Designing a minibinder against a DUF2695 domain-containing protein, one swap at a time

The target is a DUF2695 domain-containing protein from Pseudomonadota, and the stretch used here may be one domain of it: MDQAAKKALKAEFKAKRRVALCASLPMPLAQLKALFSFLDRTDAPPCDHSLTQTRVFLNQQGLASELVVPWLNEHGGYCDCEVLANVHDEVGDLIGWHLDEEP

The starting binder is a 92-residue minibinder: SIEEFAEEFREELMEELEENLEELKEVKTPEELEDLAREIKFRLMRLVREKARESLSKEEQKVFLRIMRRFVRRMWKRIDEVYDEVFDELAQ

Every structure and every outcome below is computed. They are what a structure prediction model expects, nobody has measured them here, and real binding may look different.

The binder meets the target mainly through its second and third helices. The target's surface there is a patchwork. At one end, Leu9 and Phe13 offer greasy surface among the positive charges of Lys6, Lys10, Lys14 and Arg17. In the middle sit Cys79, Cys81 and Ala85, small residues bordered by the acids Glu82, Asp89 and Glu90. At the other end, the loop residues Pro46 and His49 lie near Asp40, with Leu99 and Asp100 close by.

The starting binder answers much of this in kind. Its Phe87 covers Leu9 and Phe13, its Asp84 and Asp88 pair with the target's lysines, and its Arg38, Lys41, Arg49, Arg66 and Arg69 pair with the target's acids. Each design below changes one or two binder residues in the reference, meaning the best design so far. A change is carried forward only if the prediction ranks it above that reference.

The first design carries two swaps, Pro30Ser on helix 2 and Arg73Ile on helix 3. In the reference, Pro30 rests against the target's Phe13, while Arg73 lies against Asp100. The modelled interface deteriorates badly, and neither swap is kept. The model no longer settles on a trustworthy placement for the binder, so there are no new contacts to read. Serine offers Phe13 less nonpolar surface and isoleucine brings no charge to Asp100, so either could contribute, but the pair can't be separated.

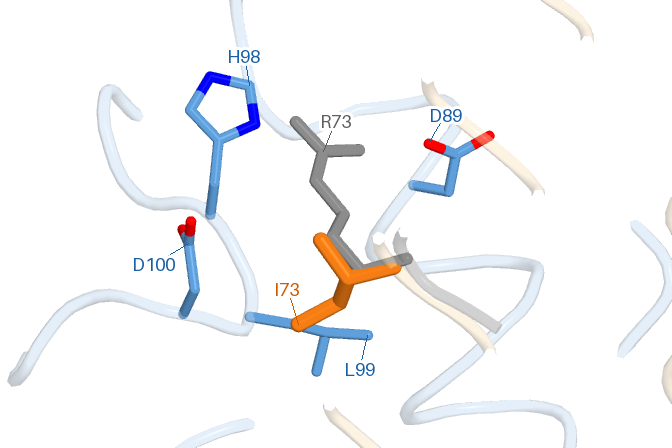
Binder swap Arg73Ile near target residues Asp89, His98, Leu99 and Asp100, with the old side chain in gray, the new one in orange and the target's residues in blue. Throughout, dashed lines are the polar contacts of just the one model drawn; a bond that most other predictions lack is treated as absent in the text.

Next comes Arg49Trp, in the middle of helix 2. Arg49 pairs with the target's Glu82, hydrogen-bonds to His49, and lies against Cys79 and Cys81. The calculation strongly disfavors the swap, and the reference stands. Again the binder has no reliable predicted placement. A plausible reason is that tryptophan, for all its surface, has no positive charge to offer Glu82.

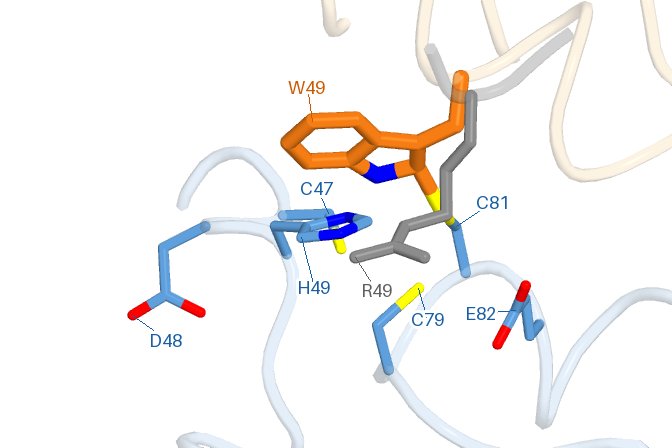
Binder swap Arg49Trp, with target residues Cys47, Asp48, His49, Cys79, Cys81 and Glu82.

Another pair follows: Arg53Met near the end of helix 2 and Asp88Pro near the end of helix 3. Arg53 packs against the target's His49, and Asp88 forms a salt bridge with Lys10. This design comes out behind in the prediction, and both swaps are dropped. Met53 still packs against His49, but Pro88 makes only faint contact with Lys6. Nearby, Ala91 picks up Leu9 while Gln92 loses Lys6, and Met45 loses Asn86. The missing negative charge beside Lys10 is the more obvious cost, though this design alone can't assign the blame.

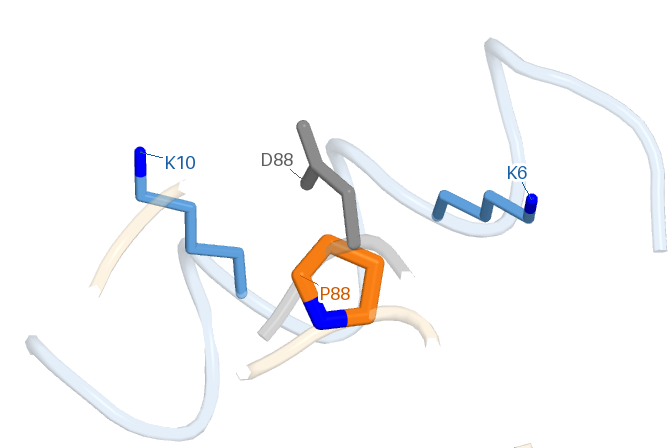
Binder swap Asp88Pro, with target residues Lys6 and Lys10.

Leu65Gln tests the middle of helix 3, where Leu65 packs against the target's Cys81. The design is expected to be a weaker binder, so leucine stays. Gln65 only grazes Cys47, His49 and Cys81, and the neighboring Arg49 loses its own packing on Cys81. Trading a nonpolar side chain for a polar one probably suits this central spot poorly.

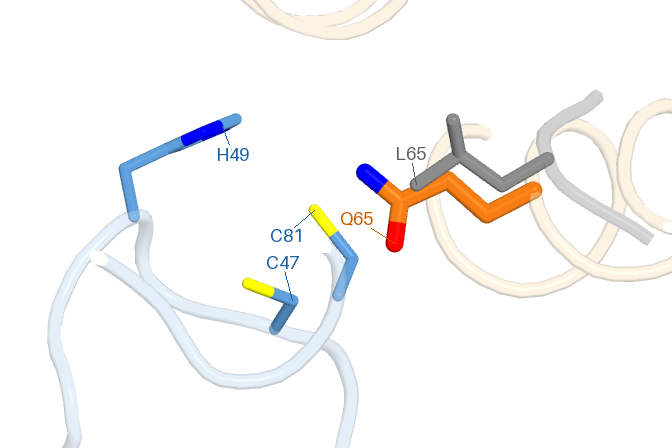
Binder swap Leu65Gln, with target residues Cys47, His49 and Cys81.

With Phe87Glu, attention moves to the far end of helix 3. Phe87 packs against Leu9, Lys10 and Phe13. On charge alone, a glutamate among the target's lysines sounds reasonable. Yet the modelled interface deteriorates sharply, with no dependable placement left, and the swap is rejected. The likely lesson is that nonpolar contact with Leu9 and Phe13 matters more here than one extra negative charge.

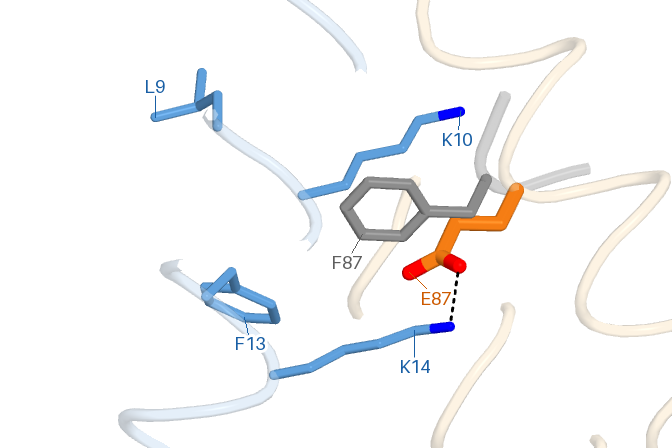
Binder swap Phe87Glu, with target residues Leu9, Lys10, Phe13 and Lys14.

Position 49 returns with a milder change, Arg49Lys. The arginine being replaced is the one that pairs with Glu82, bonds to His49, and packs against Cys79 and Cys81. This design comes out ahead in the prediction, and Lys49 joins the reference. The lysine keeps the salt bridge with Glu82 and the packing on both cysteines, but gives up the contacts with His49. Retained charge may explain why lysine is tolerated where tryptophan isn't; the contacts don't show why it ranks above arginine.

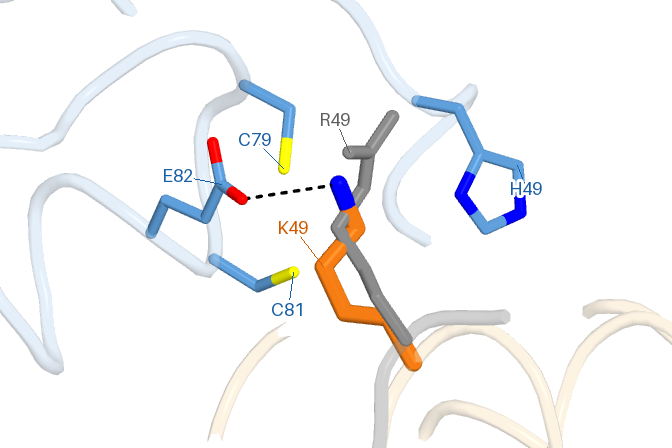
Binder swap Arg49Lys, with target residues His49, Cys79, Cys81 and Glu82.

The following design joins Glu34Val to Arg53Met, both on helix 2. In the current reference, Glu34 forms a salt bridge with the target's Arg17, and Arg53 packs against His49. The calculation favors the pair, and both swaps are carried forward. Val34 now packs against Phe13 as well as Arg17, and Met53 holds on to His49. The gain comes despite some electrostatic losses: Asp84 drops its salt bridge with Lys14, and the binder's Arg38 now sits near the like-charged Arg17. Nonpolar contact between Val34 and Phe13 may be what compensates, but the two swaps are never tested apart.

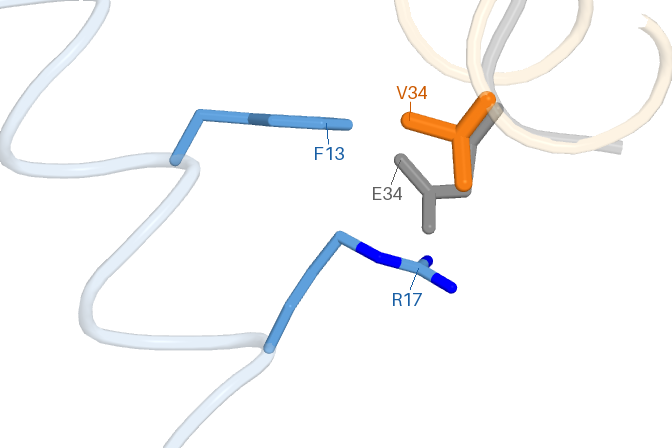
Binder swap Glu34Val, with target residues Phe13 and Arg17.

Phe87Lys revisits the end of helix 3, where Phe87 packs against Lys10 and Phe13 in this reference. The swap is expected to make a much weaker binder, and phenylalanine remains. The model gives no placement worth trusting. Lysine lacks the aromatic ring and adds positive charge to a neighborhood that already holds Lys10 and Lys14, which probably makes it a poor match.

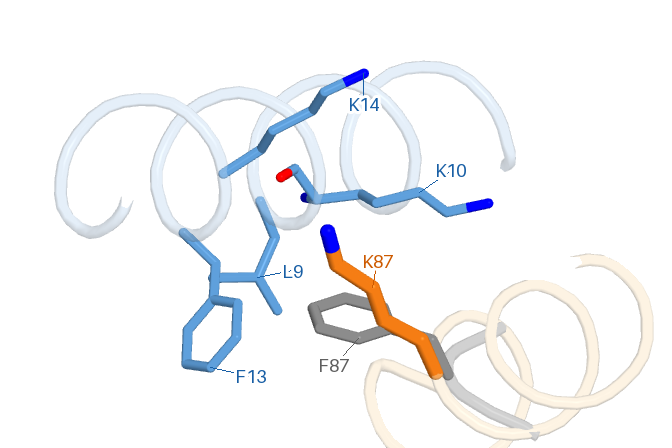
Binder swap Phe87Lys, with the variant laid onto the earlier design's pose and target residues Leu9, Lys10, Phe13 and Lys14 shown.

Lys58Ile sits at the start of helix 3, where Lys58 packs against the target's Pro46. The prediction scarcely separates this design from the reference, and the swap isn't adopted. Ile58 packs against the same proline. That shared contact fits the flat result, and it suggests that a charge at position 58 adds little.

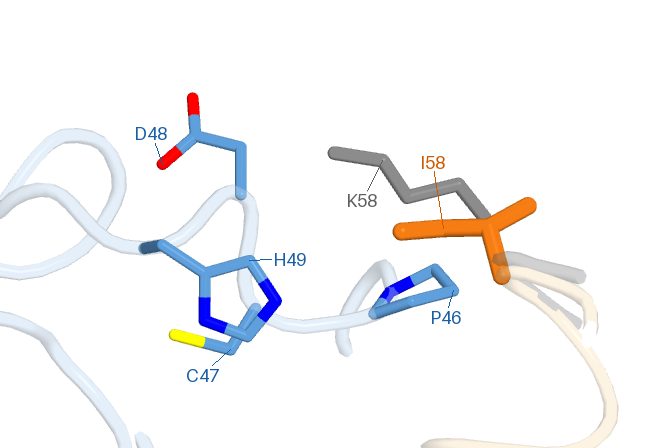
Binder swap Lys58Ile, with target residues Pro46, Cys47, Asp48 and His49.

Arg69Ile and Gln92Tyr come together. Arg69, on helix 3, forms a salt bridge with the target's Asp40, while Gln92, at the chain's end, lightly touches Met1 and Lys6. The pair comes out behind, and the reference is unchanged. Ile69 packs against Leu99 instead of pairing with Asp40, and Tyr92 manages only a slight touch on Lys6. Met45 gains Cys81, and Asp88 gains a hydrogen bond from its backbone to Lys6, but Lys58 loses Pro46. The lost charge pair with Asp40 is a reasonable suspect, though not an isolated one.

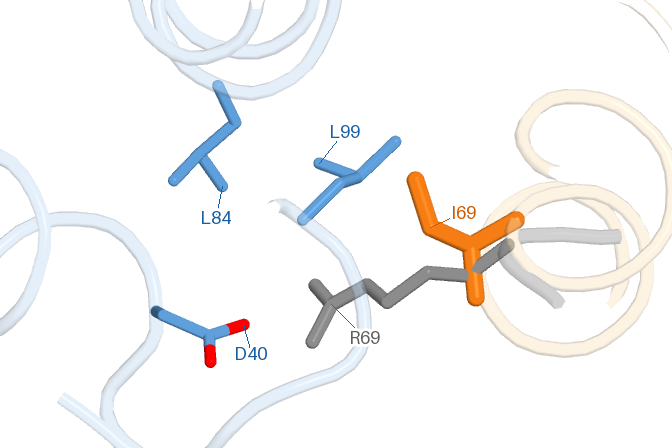
Binder swap Arg69Ile, with target residues Asp40, Leu84 and Leu99.

Arg69 changes again in the next design, this time to lysine, alongside Lys62Leu. Lys62 hydrogen-bonds to the target's backbone at Thr42 and Ala44, and Arg69 pairs with Asp40. The modelled interface suffers a large setback, and neither swap is kept. Lys69 preserves the salt bridge with Asp40. Leu62 packs against Pro46 but can't make the old hydrogen bonds, while Lys58 and Leu65 lose their packing on Pro46 and Cys81. That points toward Lys62Leu as the costlier swap, without proving it. New contacts elsewhere, from Met45 to Cys81 and from Trp76 to the backbone of Ala85, don't make up the difference.

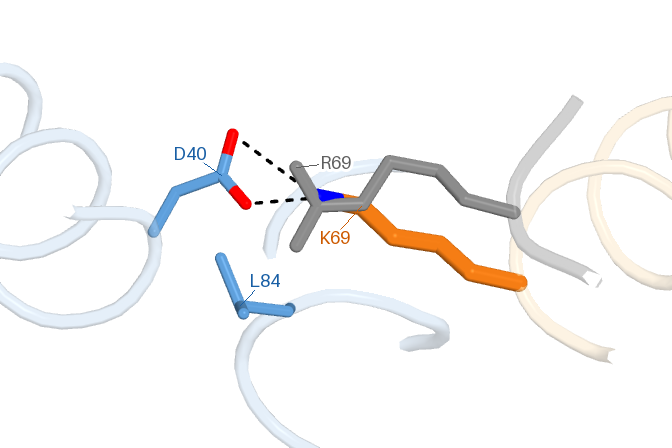
Binder swap Arg69Lys, with target residues Asp40 and Leu84.

Met45Trp enlarges a side chain in the middle of helix 2. Met45 packs against the target's Ala85 and Asn86. The design is expected to be a stronger binder, and Trp45 enters the reference. It covers Cys81, Glu82 and Ala85, giving up Asn86. Around it, Arg69 gains Leu84, Trp76 gains Ala85, and Asp84 regains its salt bridge with Lys14. A broad aromatic side chain probably suits this surface of small residues by covering more of it.

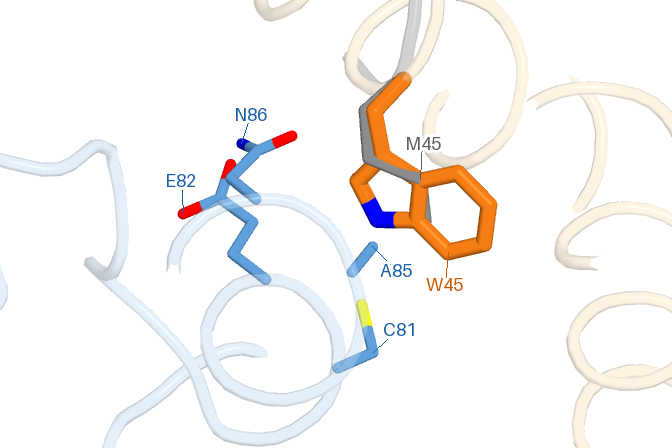
Binder swap Met45Trp, with target residues Cys81, Glu82, Ala85 and Asn86.

Phe87Leu keeps position 87 nonpolar but removes the ring. Phe87 here packs against Leu9, Lys10 and Phe13. The outcome is close to a tie, so phenylalanine is retained. Leu87 still packs against Lys10 and Phe13 but no longer against Leu9, while neighboring Asp88 adds packing on Lys10. Set beside the glutamate and lysine designs, this suggests that the position needs a nonpolar side chain more than it needs an aromatic one.

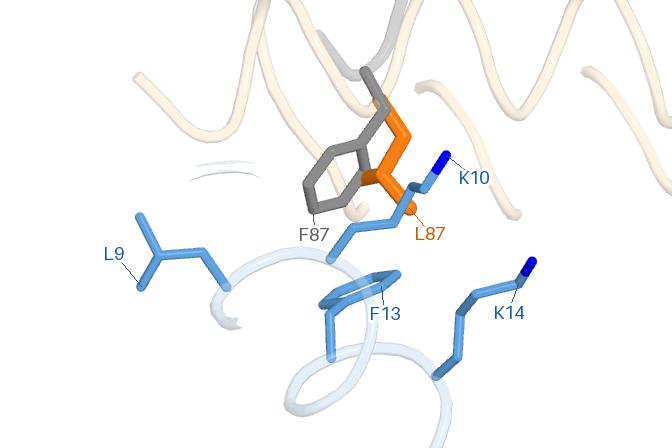
Binder swap Phe87Leu, with target residues Leu9, Lys10, Phe13 and Lys14.

Then Glu31Leu on helix 2 is paired with Arg69Thr on helix 3. Glu31 makes slight contact with Phe13. Arg69 now does more than before: it pairs with both Asp40 and Asp100 and packs against Leu84 and Ala85. The calculation disfavors this design, and both swaps are set aside. Leu31 still makes only slight contact, now with Phe13 and Arg17, whereas Thr69 keeps nothing but packing on Leu99. The short, uncharged threonine can't replace arginine's charge pairs, which probably accounts for much of the loss.

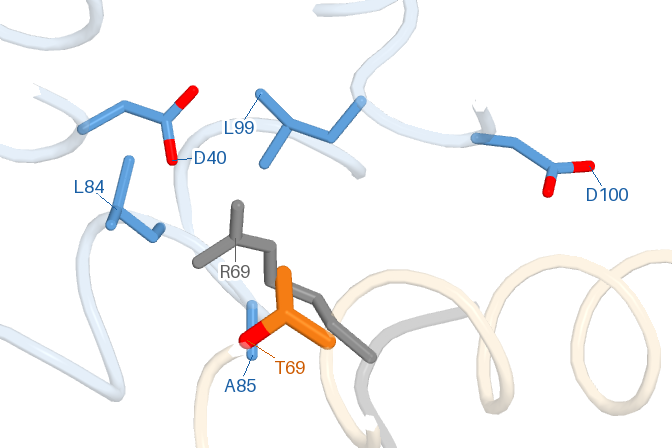
Binder swap Arg69Thr, with target residues Asp40, Leu84, Ala85, Leu99 and Asp100.

Arg38Ile and Arg66Glu alter two arginines at once. Arg38, on helix 2, pairs with the target's Glu90 and hydrogen-bonds to the backbone of Glu74, although it also sits near Arg17. Arg66, on helix 3, pairs with Asp40 and hydrogen-bonds to its backbone. The design falls far behind in the prediction, and both arginines stay. No reliable placement survives. Isoleucine can't pair with Glu90, and glutamate would set a negative charge against Asp40; how much each contributes is unknown.

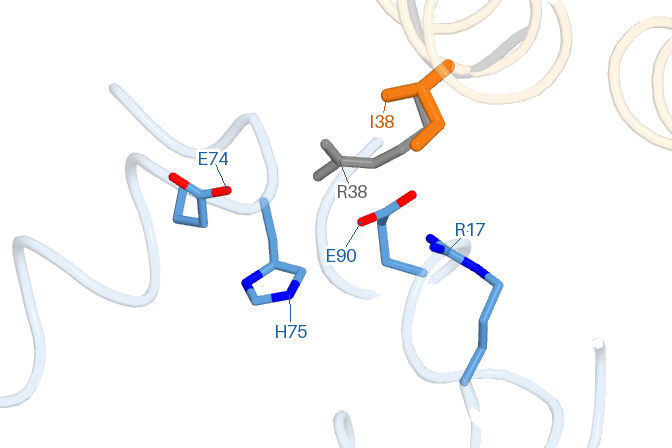
Binder swap Arg38Ile, with the variant laid onto the earlier design's pose and target residues Arg17, Glu74, His75 and Glu90 shown.

Glu59Val is a change at the edge, near the start of helix 3, where Glu59 just reaches Pro46. The prediction hardly moves, and the swap isn't carried forward. Val59 has no lasting contact with the target. Since there was little contact to lose, a flat result is unsurprising.

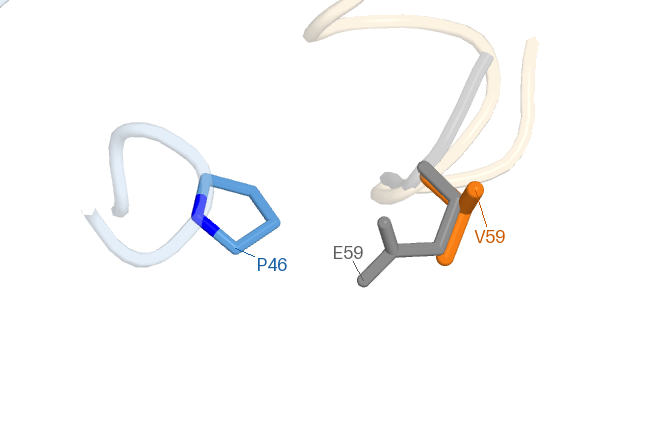
Binder swap Glu59Val, with target residue Pro46.

Phe87Gln and Asp88Tyr change two neighbors at the end of helix 3. Phe87 packs against Leu9, Lys10 and Phe13, and Asp88 pairs with Lys10. The modelled interface is much worse, and the reference holds. Gln87 keeps only Phe13, Tyr88 packs against Met1 and Leu9, and the whole binder shifts on the target. Pro30 loses Phe13, and Val34 loses both Phe13 and Arg17. Polar glutamine in place of phenylalanine and the missing charge at 88 are both plausible causes.

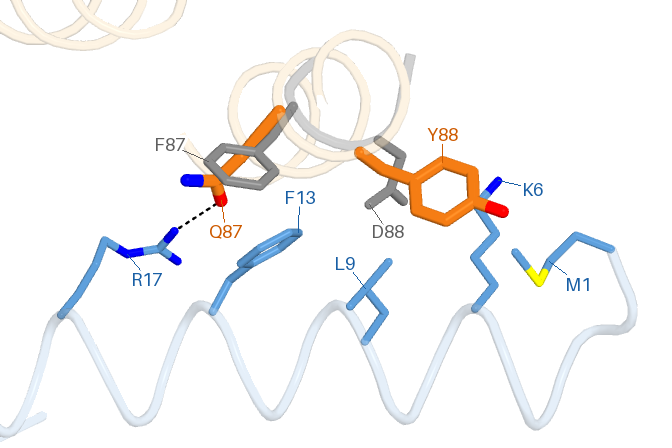
Binder swaps Phe87Gln and Asp88Tyr, with the old binder laid onto the new pose and target residues Met1, Lys6, Leu9, Phe13 and Arg17 shown.

Lys58Pro brings another uncharged residue to position 58, where Lys58 packs against Pro46. It lands roughly level with the reference, and lysine stays. Pro58 packs against Pro46 too, and Glu59 now joins it there. As with isoleucine, keeping contact with that proline seems to be enough.

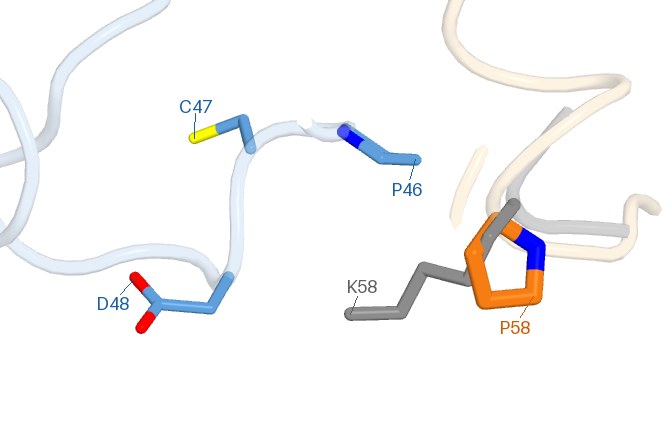
Binder swap Lys58Pro, with target residues Pro46, Cys47 and Asp48.

Arg70Leu addresses a helix 3 arginine that packs against the target's Asp100. The calculation sees essentially no difference, and the swap isn't adopted. Leu70 packs against Asp100 as well. The arginine forms no salt bridge there in the model, which may be why losing its charge costs so little.

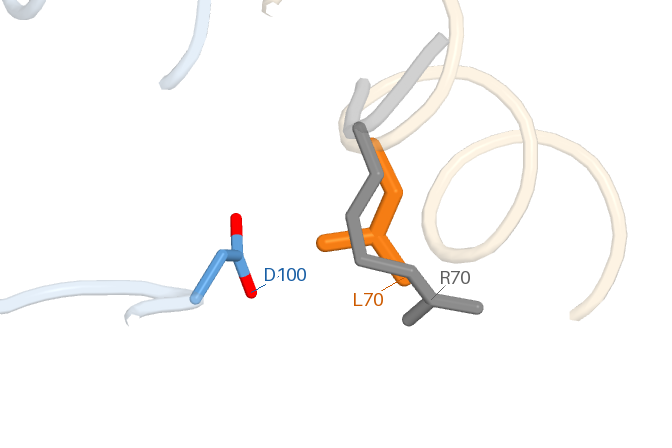
Binder swap Arg70Leu, with target residue Asp100.

The best design overall is therefore the one that arrived with Met45Trp. It differs from the starting binder by four swaps, Glu34Val, Met45Trp, Arg49Lys and Arg53Met, all on helix 2, and it is predicted to be a far stronger binder than the start, with a confidently modelled interface: SIEEFAEEFREELMEELEENLEELKEVKTPEELVDLAREIKFRLWRLVKEKAMESLSKEEQKVFLRIMRRFVRRMWKRIDEVYDEVFDELAQ

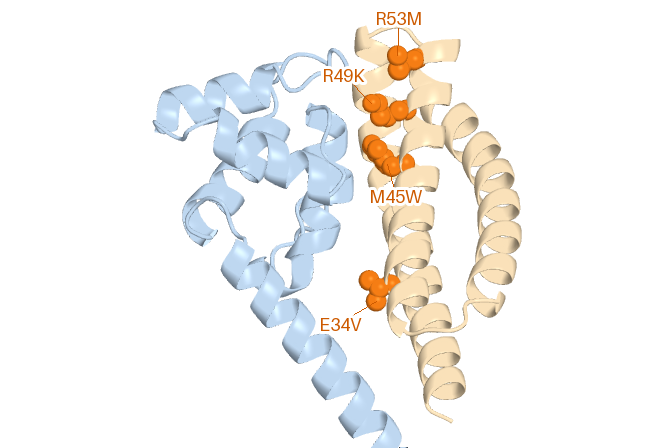
The whole final complex, with the target in pale blue, the binder in pale orange, and the side chains that differ from the start as orange spheres.

What does this target want from a binder? The predictions favor nonpolar contact at the Leu9 and Phe13 end. Position 87 should be phenylalanine or leucine: glutamate and lysine both fail badly there, as does glutamine in a paired design. Valine at 34 fits the same picture, though its benefit is known only together with Met53. Asp88 looks worth keeping for Lys10, since both designs that replace it do worse, but each also changes another residue.

In the center, the predictions favor a broad aromatic side chain at 45, over Cys81 and Ala85, and a leucine at 65 rather than a polar glutamine. Position 49 calls for a positive charge facing Glu82, with lysine preferred to arginine and tryptophan strongly disfavored.

Around Asp40, arginines at 66 and 69 look valuable. Three replacements at 69 appear in losing designs, always with a second swap, and the lysine version keeps its salt bridge, so the case is suggestive rather than settled. Arg38, facing Glu90, and Lys62, reaching the target's backbone at Thr42 and Ala44, carry similar support and similar doubt.

Positions 58, 59 and 70 are more forgiving, and the changes tried there make little difference. What the predictions advise against is putting polar or charged side chains over the greasy spots, or removing the positive charges that face the target's acids.